Mutating a minibinder against a MobB domain protein

The target was a protein from Synergistota that contains a molybdopterin-guanine dinucleotide biosynthesis protein B (MobB) domain. The binding site covered its N-terminal strand and the neighbouring loops and helices, a surface that mixes hydrophobic patches with charged side chains.

Target sequence: MKIFAVSGFKNSGKTTLCRRLLAELAELGVRTGYIKRSSDDVLEDGGTDTASVEKMGVAAALWGKDGLRFEEAELEPFTPEYIVSQYFPDAEIVILEGGKYLSLPKIWVENGEPRPADVRGVFMVYDRKGAGDGEMRFGEGDEALIAERLAATVRGKYYRSSKVYIGDRPLPMKDFIADFVRGAVLGMLASLKGGKGPKAPVRIYLDGEVKK

Starting minibinder, 75 residues: GWKKLKVDANIDGEDVELNIDYDDDVDDDDAGRTATVSTDDYTVTIYLDLFDEPDFVEIYDKNGKLLYPVLLFPD

Predicted structure:
């Protein structure tokens, strides 16, 4: 799994590039996720049923006719690791809009203002007015090429058949260890009713502490 | 613990191969985890991914000028 930031100044066109990249990645068959980092408050200010529950430190879901909205108050600062482990465990690429000072590889979206010198990890520049000179510079219409380069980072090297998280941190596992964990879990489940040959992802929750 | 990383980069039209020893037991900051290693000709900053493995590197010259970011494939 890889996380790529699409960073730039406000109103530089980051959201438009993100949507185009997600569409191109979908055409390539890449499983994706999307995170927007905002400097604004994003939770309801109060007076709603979900906002009152969230003020109690309880995560809340609003299940409507057209979808699901999940809200979680930040008691401790969220990290990309937390968000990915909780909400995007099967994604291959996550596009993070914003986060220019995060330690992530970044596509910088030009808007005519100079990029701050302390922004690090920029490996591509996107400029809607034209690609200009340089190997790492792209313009409007290059989104399929950009998506192909991103997809190459997750294709043809590894298939992780299992993932284990301890809290919000993935447990480091080589591919043969991930295969072993998968085989052991599926082997144990095979003797249970409904546990033979699952055709959907298997989810297991283990508490860190077991009360006796 | 000490790890090895091989970095292949094209800098100013020349292929450069760096073999780097780094310690992956690095301090965590608000934005992530990095390891910095100096060679005779370059300073390399290694950015660790979600699995604490090298994700990409930035290569600097002796004067601190950024020469090339190298995007590494997953292990």
């Amino acid at each position: 799994m890889k996380i790529f930031a699409v960073s730039g100044f406000k109103n530089s066109g980051k959201t438009t590039l993100c949507r185009r990249l997600l569409a191109e990645l979908a055409e390539l068959g890449v499983r994706t996720g999307y995170i927007k980092r905002s400097s604004d408050d994003v939770l309801e200010d109060g007076g709603t049923d979900t906002a009152s529950v969230e003020k109690m430190g309880v995560a809340a879901a609003l299940w409507g006719k057209d979808g699901l909205r999940f809200e979680e108050a930040e008691l401790e600062p969220f990290t990309p690791e937390y968000i990915v482990s909780q909400y995007f465990p099967d994604a291959e690429i996550v596009i993070l809009e914003g986060g220019k000072y995060l330690s992530l590889p970044k596509i910088w979206v030009e808007n005519g203002e100079p990029r701050p010198a302390d922004v690090r990890g920029v490996f591509m520049v996107y400029d809607r007015k034209g690609a200009g000179d340089g190997e790492m510079r792209f313009g409007e219409g290059d989104e399929a090429l950009i998506a192909e380069r991103l997809a190459a980072t997750v294709r043809g090297k590894y298939y992780r058949s299992s993932k284990v998280y301890i809290g919000d941190r993935p447990l480091p596992m080589k591919d043969f260890i991930a295969d072993f964990v998968r085989g052991a879990v599926l082997g144990m489940l095979a003797s249970l009713k409904g546990g033979k040959g699952p055709k959907a992802p298997v989810r297991i929750y283990l508490d860190g502490e077991v009360k006796k | 613990g000490w790890k090895k990383l091989k970095v292949d980069a094209n800098i100013d039209g020349e292929d450069v191969e760096l073999n780097i020893d780094y310690d992956d037991d690095v301090d965590d900051d608000d934005a992530g985890r990095t390891a910095t290693v100096s060679t005779d000709d370059y300073t390399v900053t290694i950015y660790l991914d979600l699995f604490d493995e090298p994700d990409f590197v930035e290569i600097y010259d002796k004067n601190g000028k950024l020469l090339y970011p190298v995007l590494l494939f997953p292990d």

A script chose the mutations, and each variant was built on and compared with the best design so far, the incumbent. All structures and outcomes here are model predictions, and none was measured in an experiment.

The first variant, G32D/D52R/P69S, was predicted to make binding stronger. On binder strand 6, P69 had rested against target F123 and M136, whereas serine only grazed V122. In the binder's loops, position 32 still just brushed target S103, and D52R traded a salt bridge to target R169 for a like-charge pairing. These changes hardly explain the gain, though new packing elsewhere may: binder Y47 met target L104 and P105, and binder D55 met target K2. All three mutations were kept.

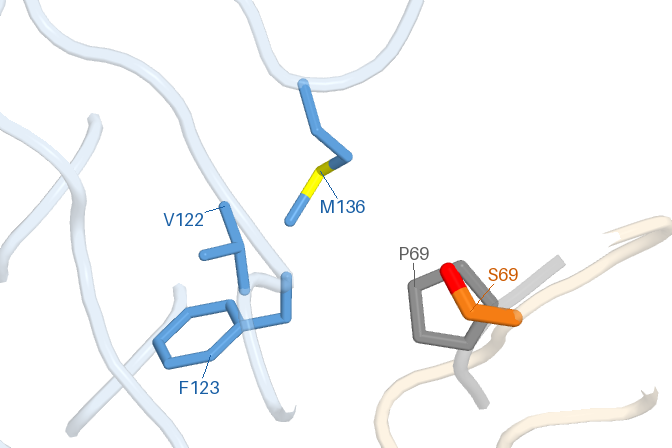
P69S beside target V122, F123 and M136, with the old side chain gray, the new one orange and target residues blue. Dashes in these pictures mark polar contacts in a single prediction; the description keeps to bonds found in a majority of the models.

The D28P/L71K/L72M variant, modelled with the target, seemed a far weaker binder and had no reliable bound position. Binder loop residues D28 and L72 had made little or no contact, but L71, on strand 6, had lain against target F123 and T153. A charge on that largely nonpolar patch is a plausible cause, though it was not tested alone.

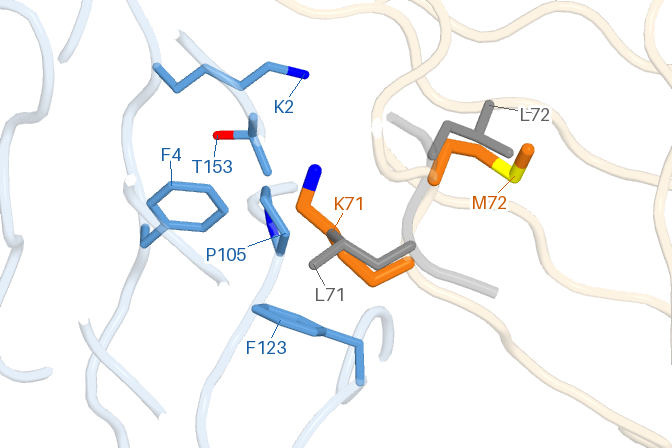
L71K and L72M with target K2, F4, P105, F123 and T153.

In the models, A31P/I46V/R52G appeared to compromise binding. Binder loop position 31 lost its faint touch on target S103, and position 46, on strand 4, stayed out of contact. Glycine removed the like charge near target R169, but binder Y47 left target P105 and binder D55 lost its salt bridge to target K2. Those indirect losses may have outweighed any relief.

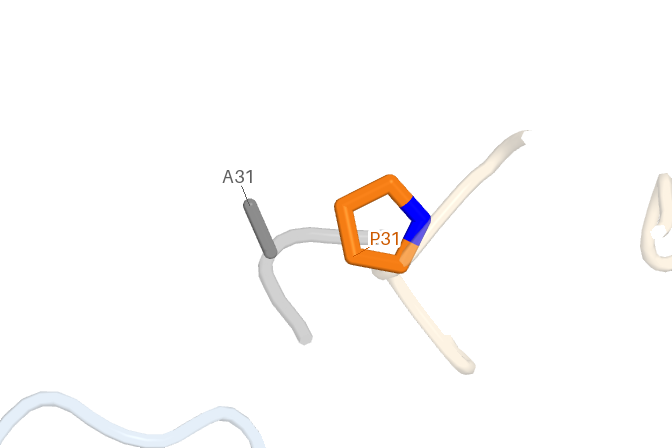
A31P, with the old binder laid onto the new pose and no target residue near enough to draw.

Under F56T, predicted affinity fell steeply, and the binder could not be placed with confidence. F56, on binder strand 5, had covered target P105, G121, V122 and F123. Threonine is probably too small and polar to stand in for an aromatic ring there.

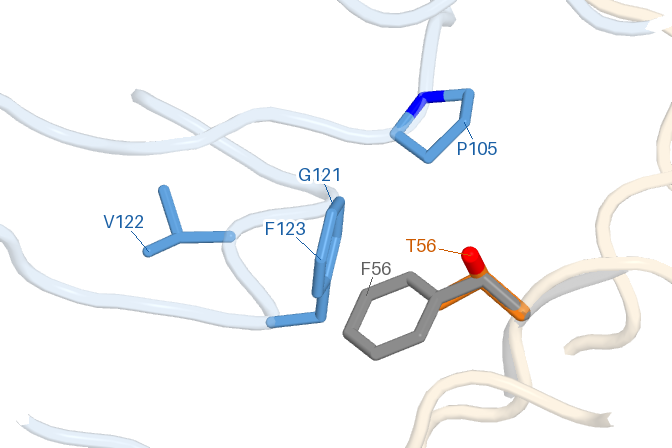
F56T with target P105, G121, V122 and F123.

The F73W variant lost predicted affinity. In the binder's C-terminal loop, phenylalanine had touched both A152 and T153 on a target helix. Tryptophan kept only T153, and binder Y47 slipped off target P105, suggesting that the larger ring fitted less well.

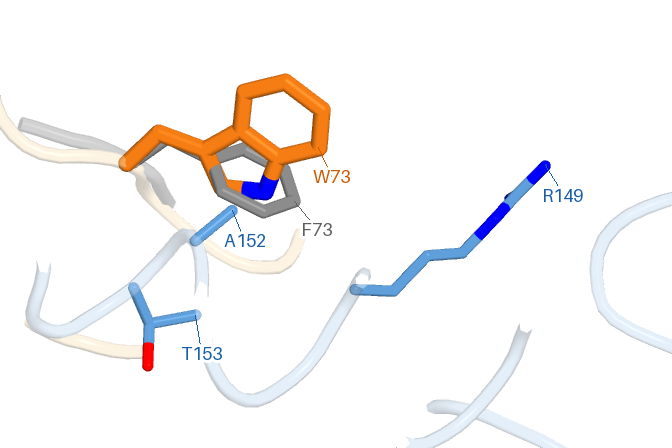
F73W with target R149, A152 and T153.

Introduced into the incumbent, D30L left modelled binding about the same. The binder's loop aspartate had only skimmed target T79, while leucine settled against T79 and E81. Added contact with these polar residues brought no evident benefit, and the mutation was not kept.

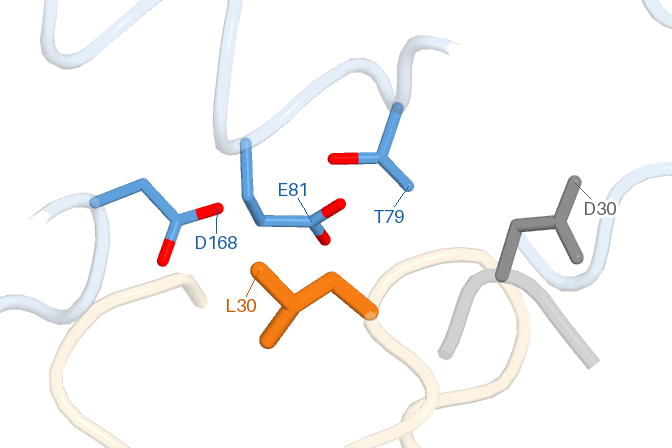
D30L near target T79, E81 and D168, with the old binder laid onto the new pose.

Y47G was predicted to make binding far weaker, leaving no dependable model of the complex. The tyrosine, on binder strand 4, had spread across target S103, L104, P105 and G121 and hydrogen-bonded to the G121 backbone. Glycine has no side chain to do either job, and it may also have destabilized the strand.

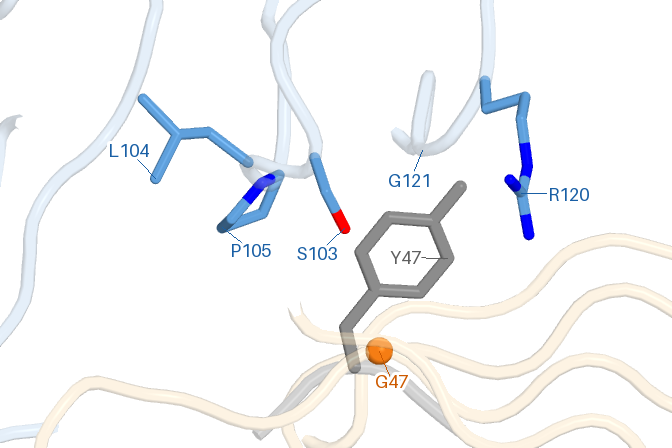
Y47G with target S103, L104, P105, R120 and G121.

Modelled in complex, D49T/L50A/L71F looked much weaker and found no convincing pose. Binder loop residue D49 had formed a salt bridge with target K2 and a hydrogen bond with Y158, while its neighbour L50 had touched target M1, E81 and P170. The variant removed that charge, shortened the leucine and put a bulkier group where L71 had met target F123 and T153. Any of these could have been responsible.

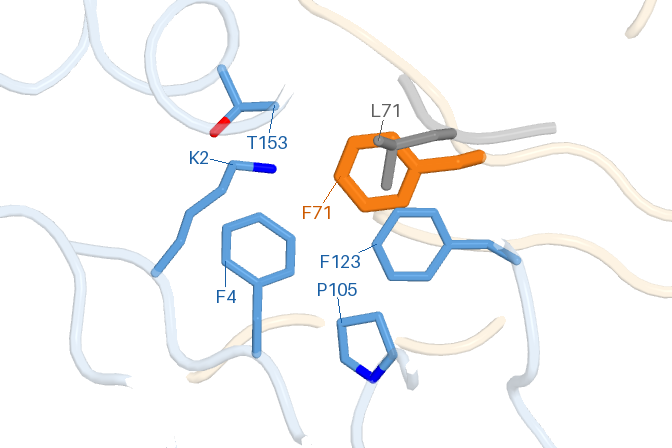
L71F with target K2, F4, P105, F123 and T153.

According to the predictions, L50I/F51W boosted binding. Both binder loop positions kept their earlier partners and added more. I50 reached target I3 and V84 and made a backbone-to-backbone hydrogen bond with M1. W51 still touched target M1 and P170 but now extended to Y158 and K163. The differently branched side chain and broader ring seem to have filled this region better, although their shares cannot be separated. The variant became the incumbent.

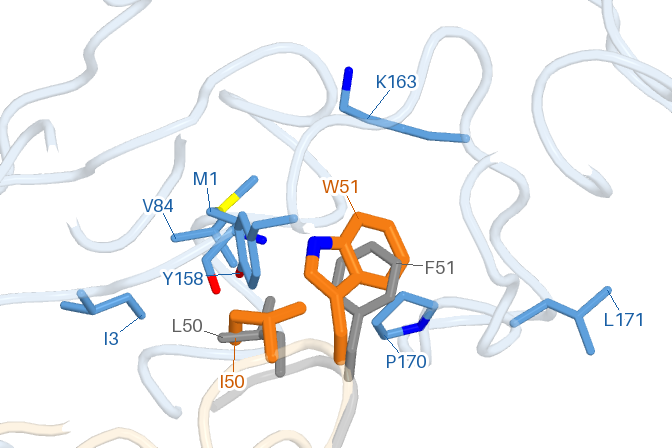
L50I and F51W with target M1, I3, V84, Y158, K163, P170 and L171.

With E58R, computed affinity dropped sharply, and no trustworthy pose emerged. E58, on binder strand 5, had hydrogen-bonded to the backbone of target G121. Arginine cannot accept a hydrogen bond as a carboxylate does, and it may also have been repelled by target R120.

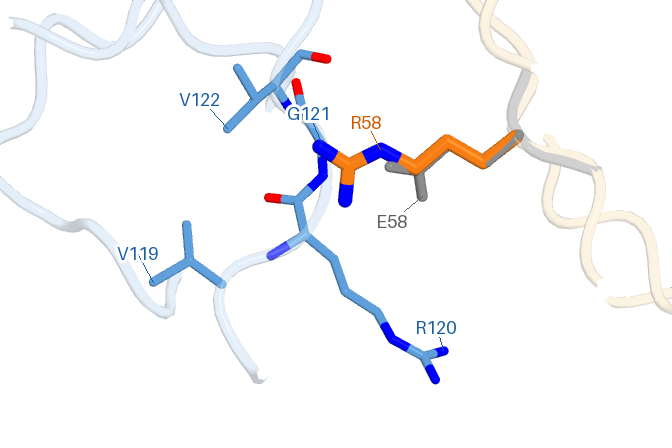
E58R laid onto the earlier design's pose, with target V119, R120, G121 and V122.

The E58P/F73M variant gave up affinity in the model, and the binder shifted on the target. Proline lost the bond to target G121 and leaned on F123, while methionine held target A152 but not T153. Binder F56 gained target F4 and T153, and binder Y60 bonded to the backbone of target V122. Meanwhile binder D32, Y47 and D49 lost packing against target S103, P105 and K2, respectively. The new contacts apparently did not repay the losses.

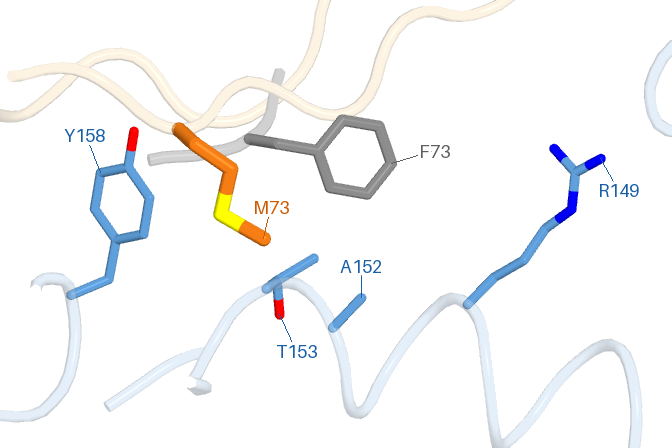
F73M with target R149, A152, T153 and Y158.

Built into the incumbent, R33L/E58Y/L71I greatly loosened predicted binding, with no reliable placement. It removed the salt bridge from binder loop residue R33 to target E81, replaced the glutamate bonded to target G121, and reshaped the side chain facing target F123 and T153. With all three disturbed together, none can take the blame alone.

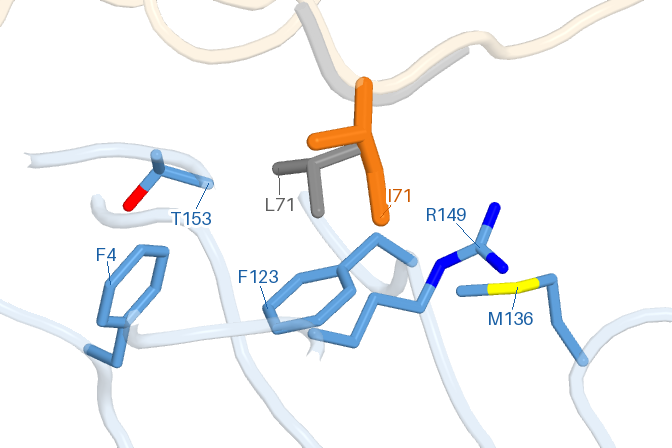
L71I laid onto the earlier design's pose, with target F4, F123, M136, R149 and T153.

D55S made modelled binding stronger. On binder strand 5, aspartate had lain against target K2 in a salt bridge, and serine offered the same lysine a hydrogen bond instead. Binder D32 also lost its packing against target S103. The contacts do not obviously explain the gain, but binder D49 already paired with K2, so a small neutral partner may have suited it better than a second acid. The mutation was carried forward.

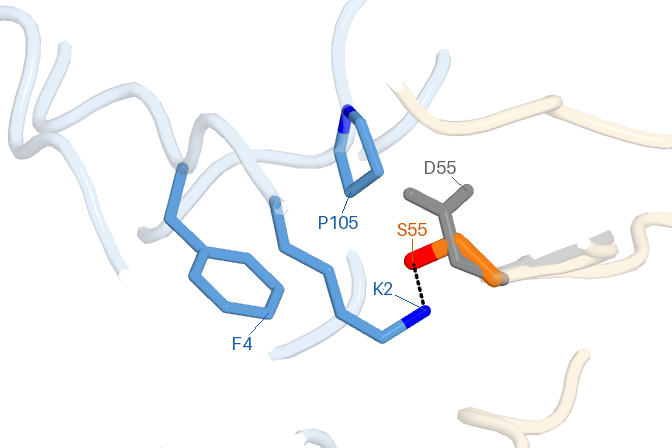
D55S with target K2, F4 and P105.

The I50L/E58N/P74Y variant was seemingly a far weaker binder when modelled, and its position on the target was uncertain. It altered the binder's contacts around target M1 and I3, shortened and neutralized the side chain bonded to target G121, and replaced a loop proline resting on target T153. Leucine had served at position 50 in earlier incumbents, so the other two mutations are perhaps likelier causes.

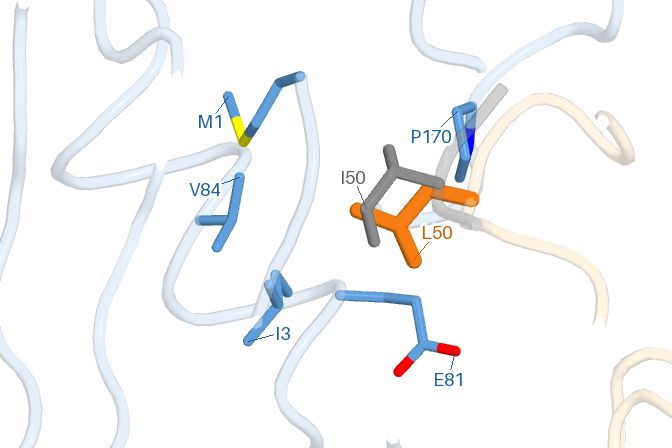
I50L with target M1, I3, E81, V84 and P170.

In the calculations, F73R appeared roughly neutral. Arginine kept contact with target A152 and lost T153, while binder L71 picked up target F4. An aromatic ring therefore seemed dispensable at this loop position, but the incumbent retained F73.

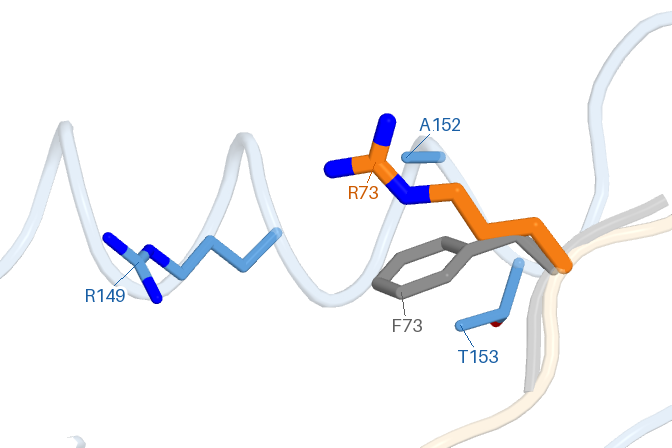
F73R with target R149, A152 and T153.

Under D49H/Y60F, predicted affinity moved far downward. Histidine touched target K2, I3 and P105 and bonded to the I3 backbone, but the aspartate's salt bridge to K2 and hydrogen bond to Y158 were gone. Binder I50 also lost its backbone bond to target M1 and its contact with I3. Position 60, on binder strand 5, lay against target R120 with either ring, which points to D49H as the likelier cause.

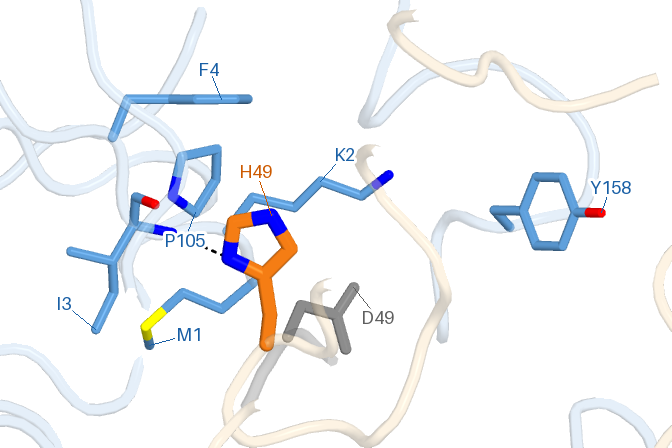
D49H with target M1, K2, I3, F4, P105 and Y158.

The I50L/L71K variant lost a great deal of computed affinity and yielded no credible complex. It changed the isoleucine nestled among target M1, I3 and V84, and again put lysine in place of the leucine on target F123 and T153. Both variants containing L71K fared badly, consistent with that patch disfavoring a charge, though neither isolated it.

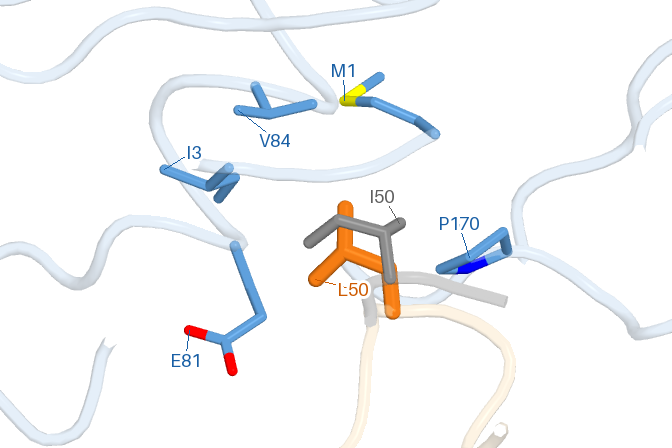
I50L beside target M1, I3, E81, V84 and P170.

Placed in the incumbent, E58L was predicted to loosen binding severely, leaving the pose unresolved. Leucine is similar in size to glutamate, but its side chain cannot hydrogen-bond to the backbone of target G121. Since it adds no positive charge, the result suggests that losing the carboxylate was enough to do the damage.

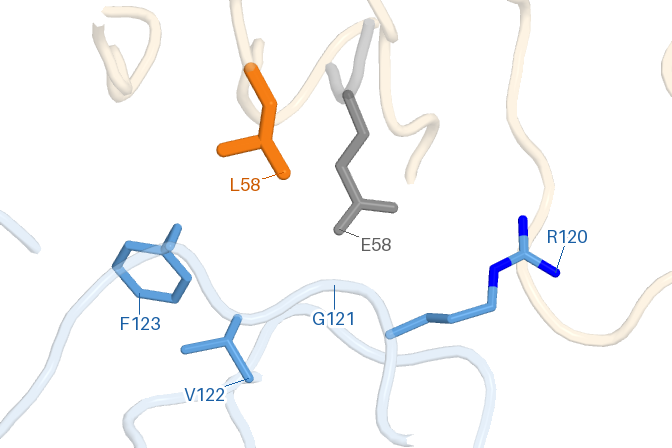
E58L with target R120, G121, V122 and F123.

The best design overall was the one produced by D55S, carrying G32D/L50I/F51W/D52R/D55S/P69S. It was predicted to bind far better than the starting design, and its interface was modelled with confidence.

Final sequence: GWKKLKVDANIDGEDVELNIDYDDDVDDDDADRTATVSTDDYTVTIYLDIWREPSFVEIYDKNGKLLYSVLLFPD

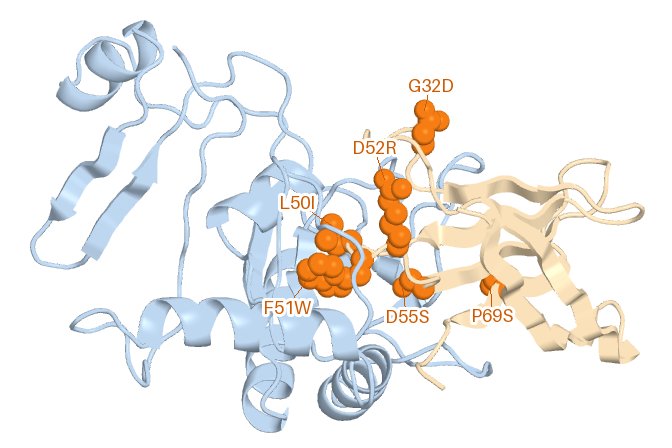
The whole final complex, with the target pale blue, the binder pale orange and side chains that differ from the start shown as orange spheres.

For this target, the predictions favor aromatic side chains at binder positions 47 and 56, covering the target loops around P105 and G121, and a glutamate at 58 to bond with the G121 backbone. Single mutations at each were very costly. Around the target's N-terminus, they favor binder I50 and W51 as a hydrophobic pair, with an aspartate at 49 and a small, neutral serine at 55 sharing target K2. Leucine at binder position 71 appears to suit target F123 and T153, although the evidence for 49 and 71 came only from combined mutations.

The models argue against stripping the rings from binder Y47 or F56, replacing E58, and probably against putting a charge at 71 or removing the one at 49. Binder position 30 tolerated leucine, and 73 tolerated arginine but not tryptophan. Extra contacts and salt bridges were not reliably an advantage, so the predictions favor adding packing only where the central aromatics and the hydrogen bonds to the target's backbone stay in place.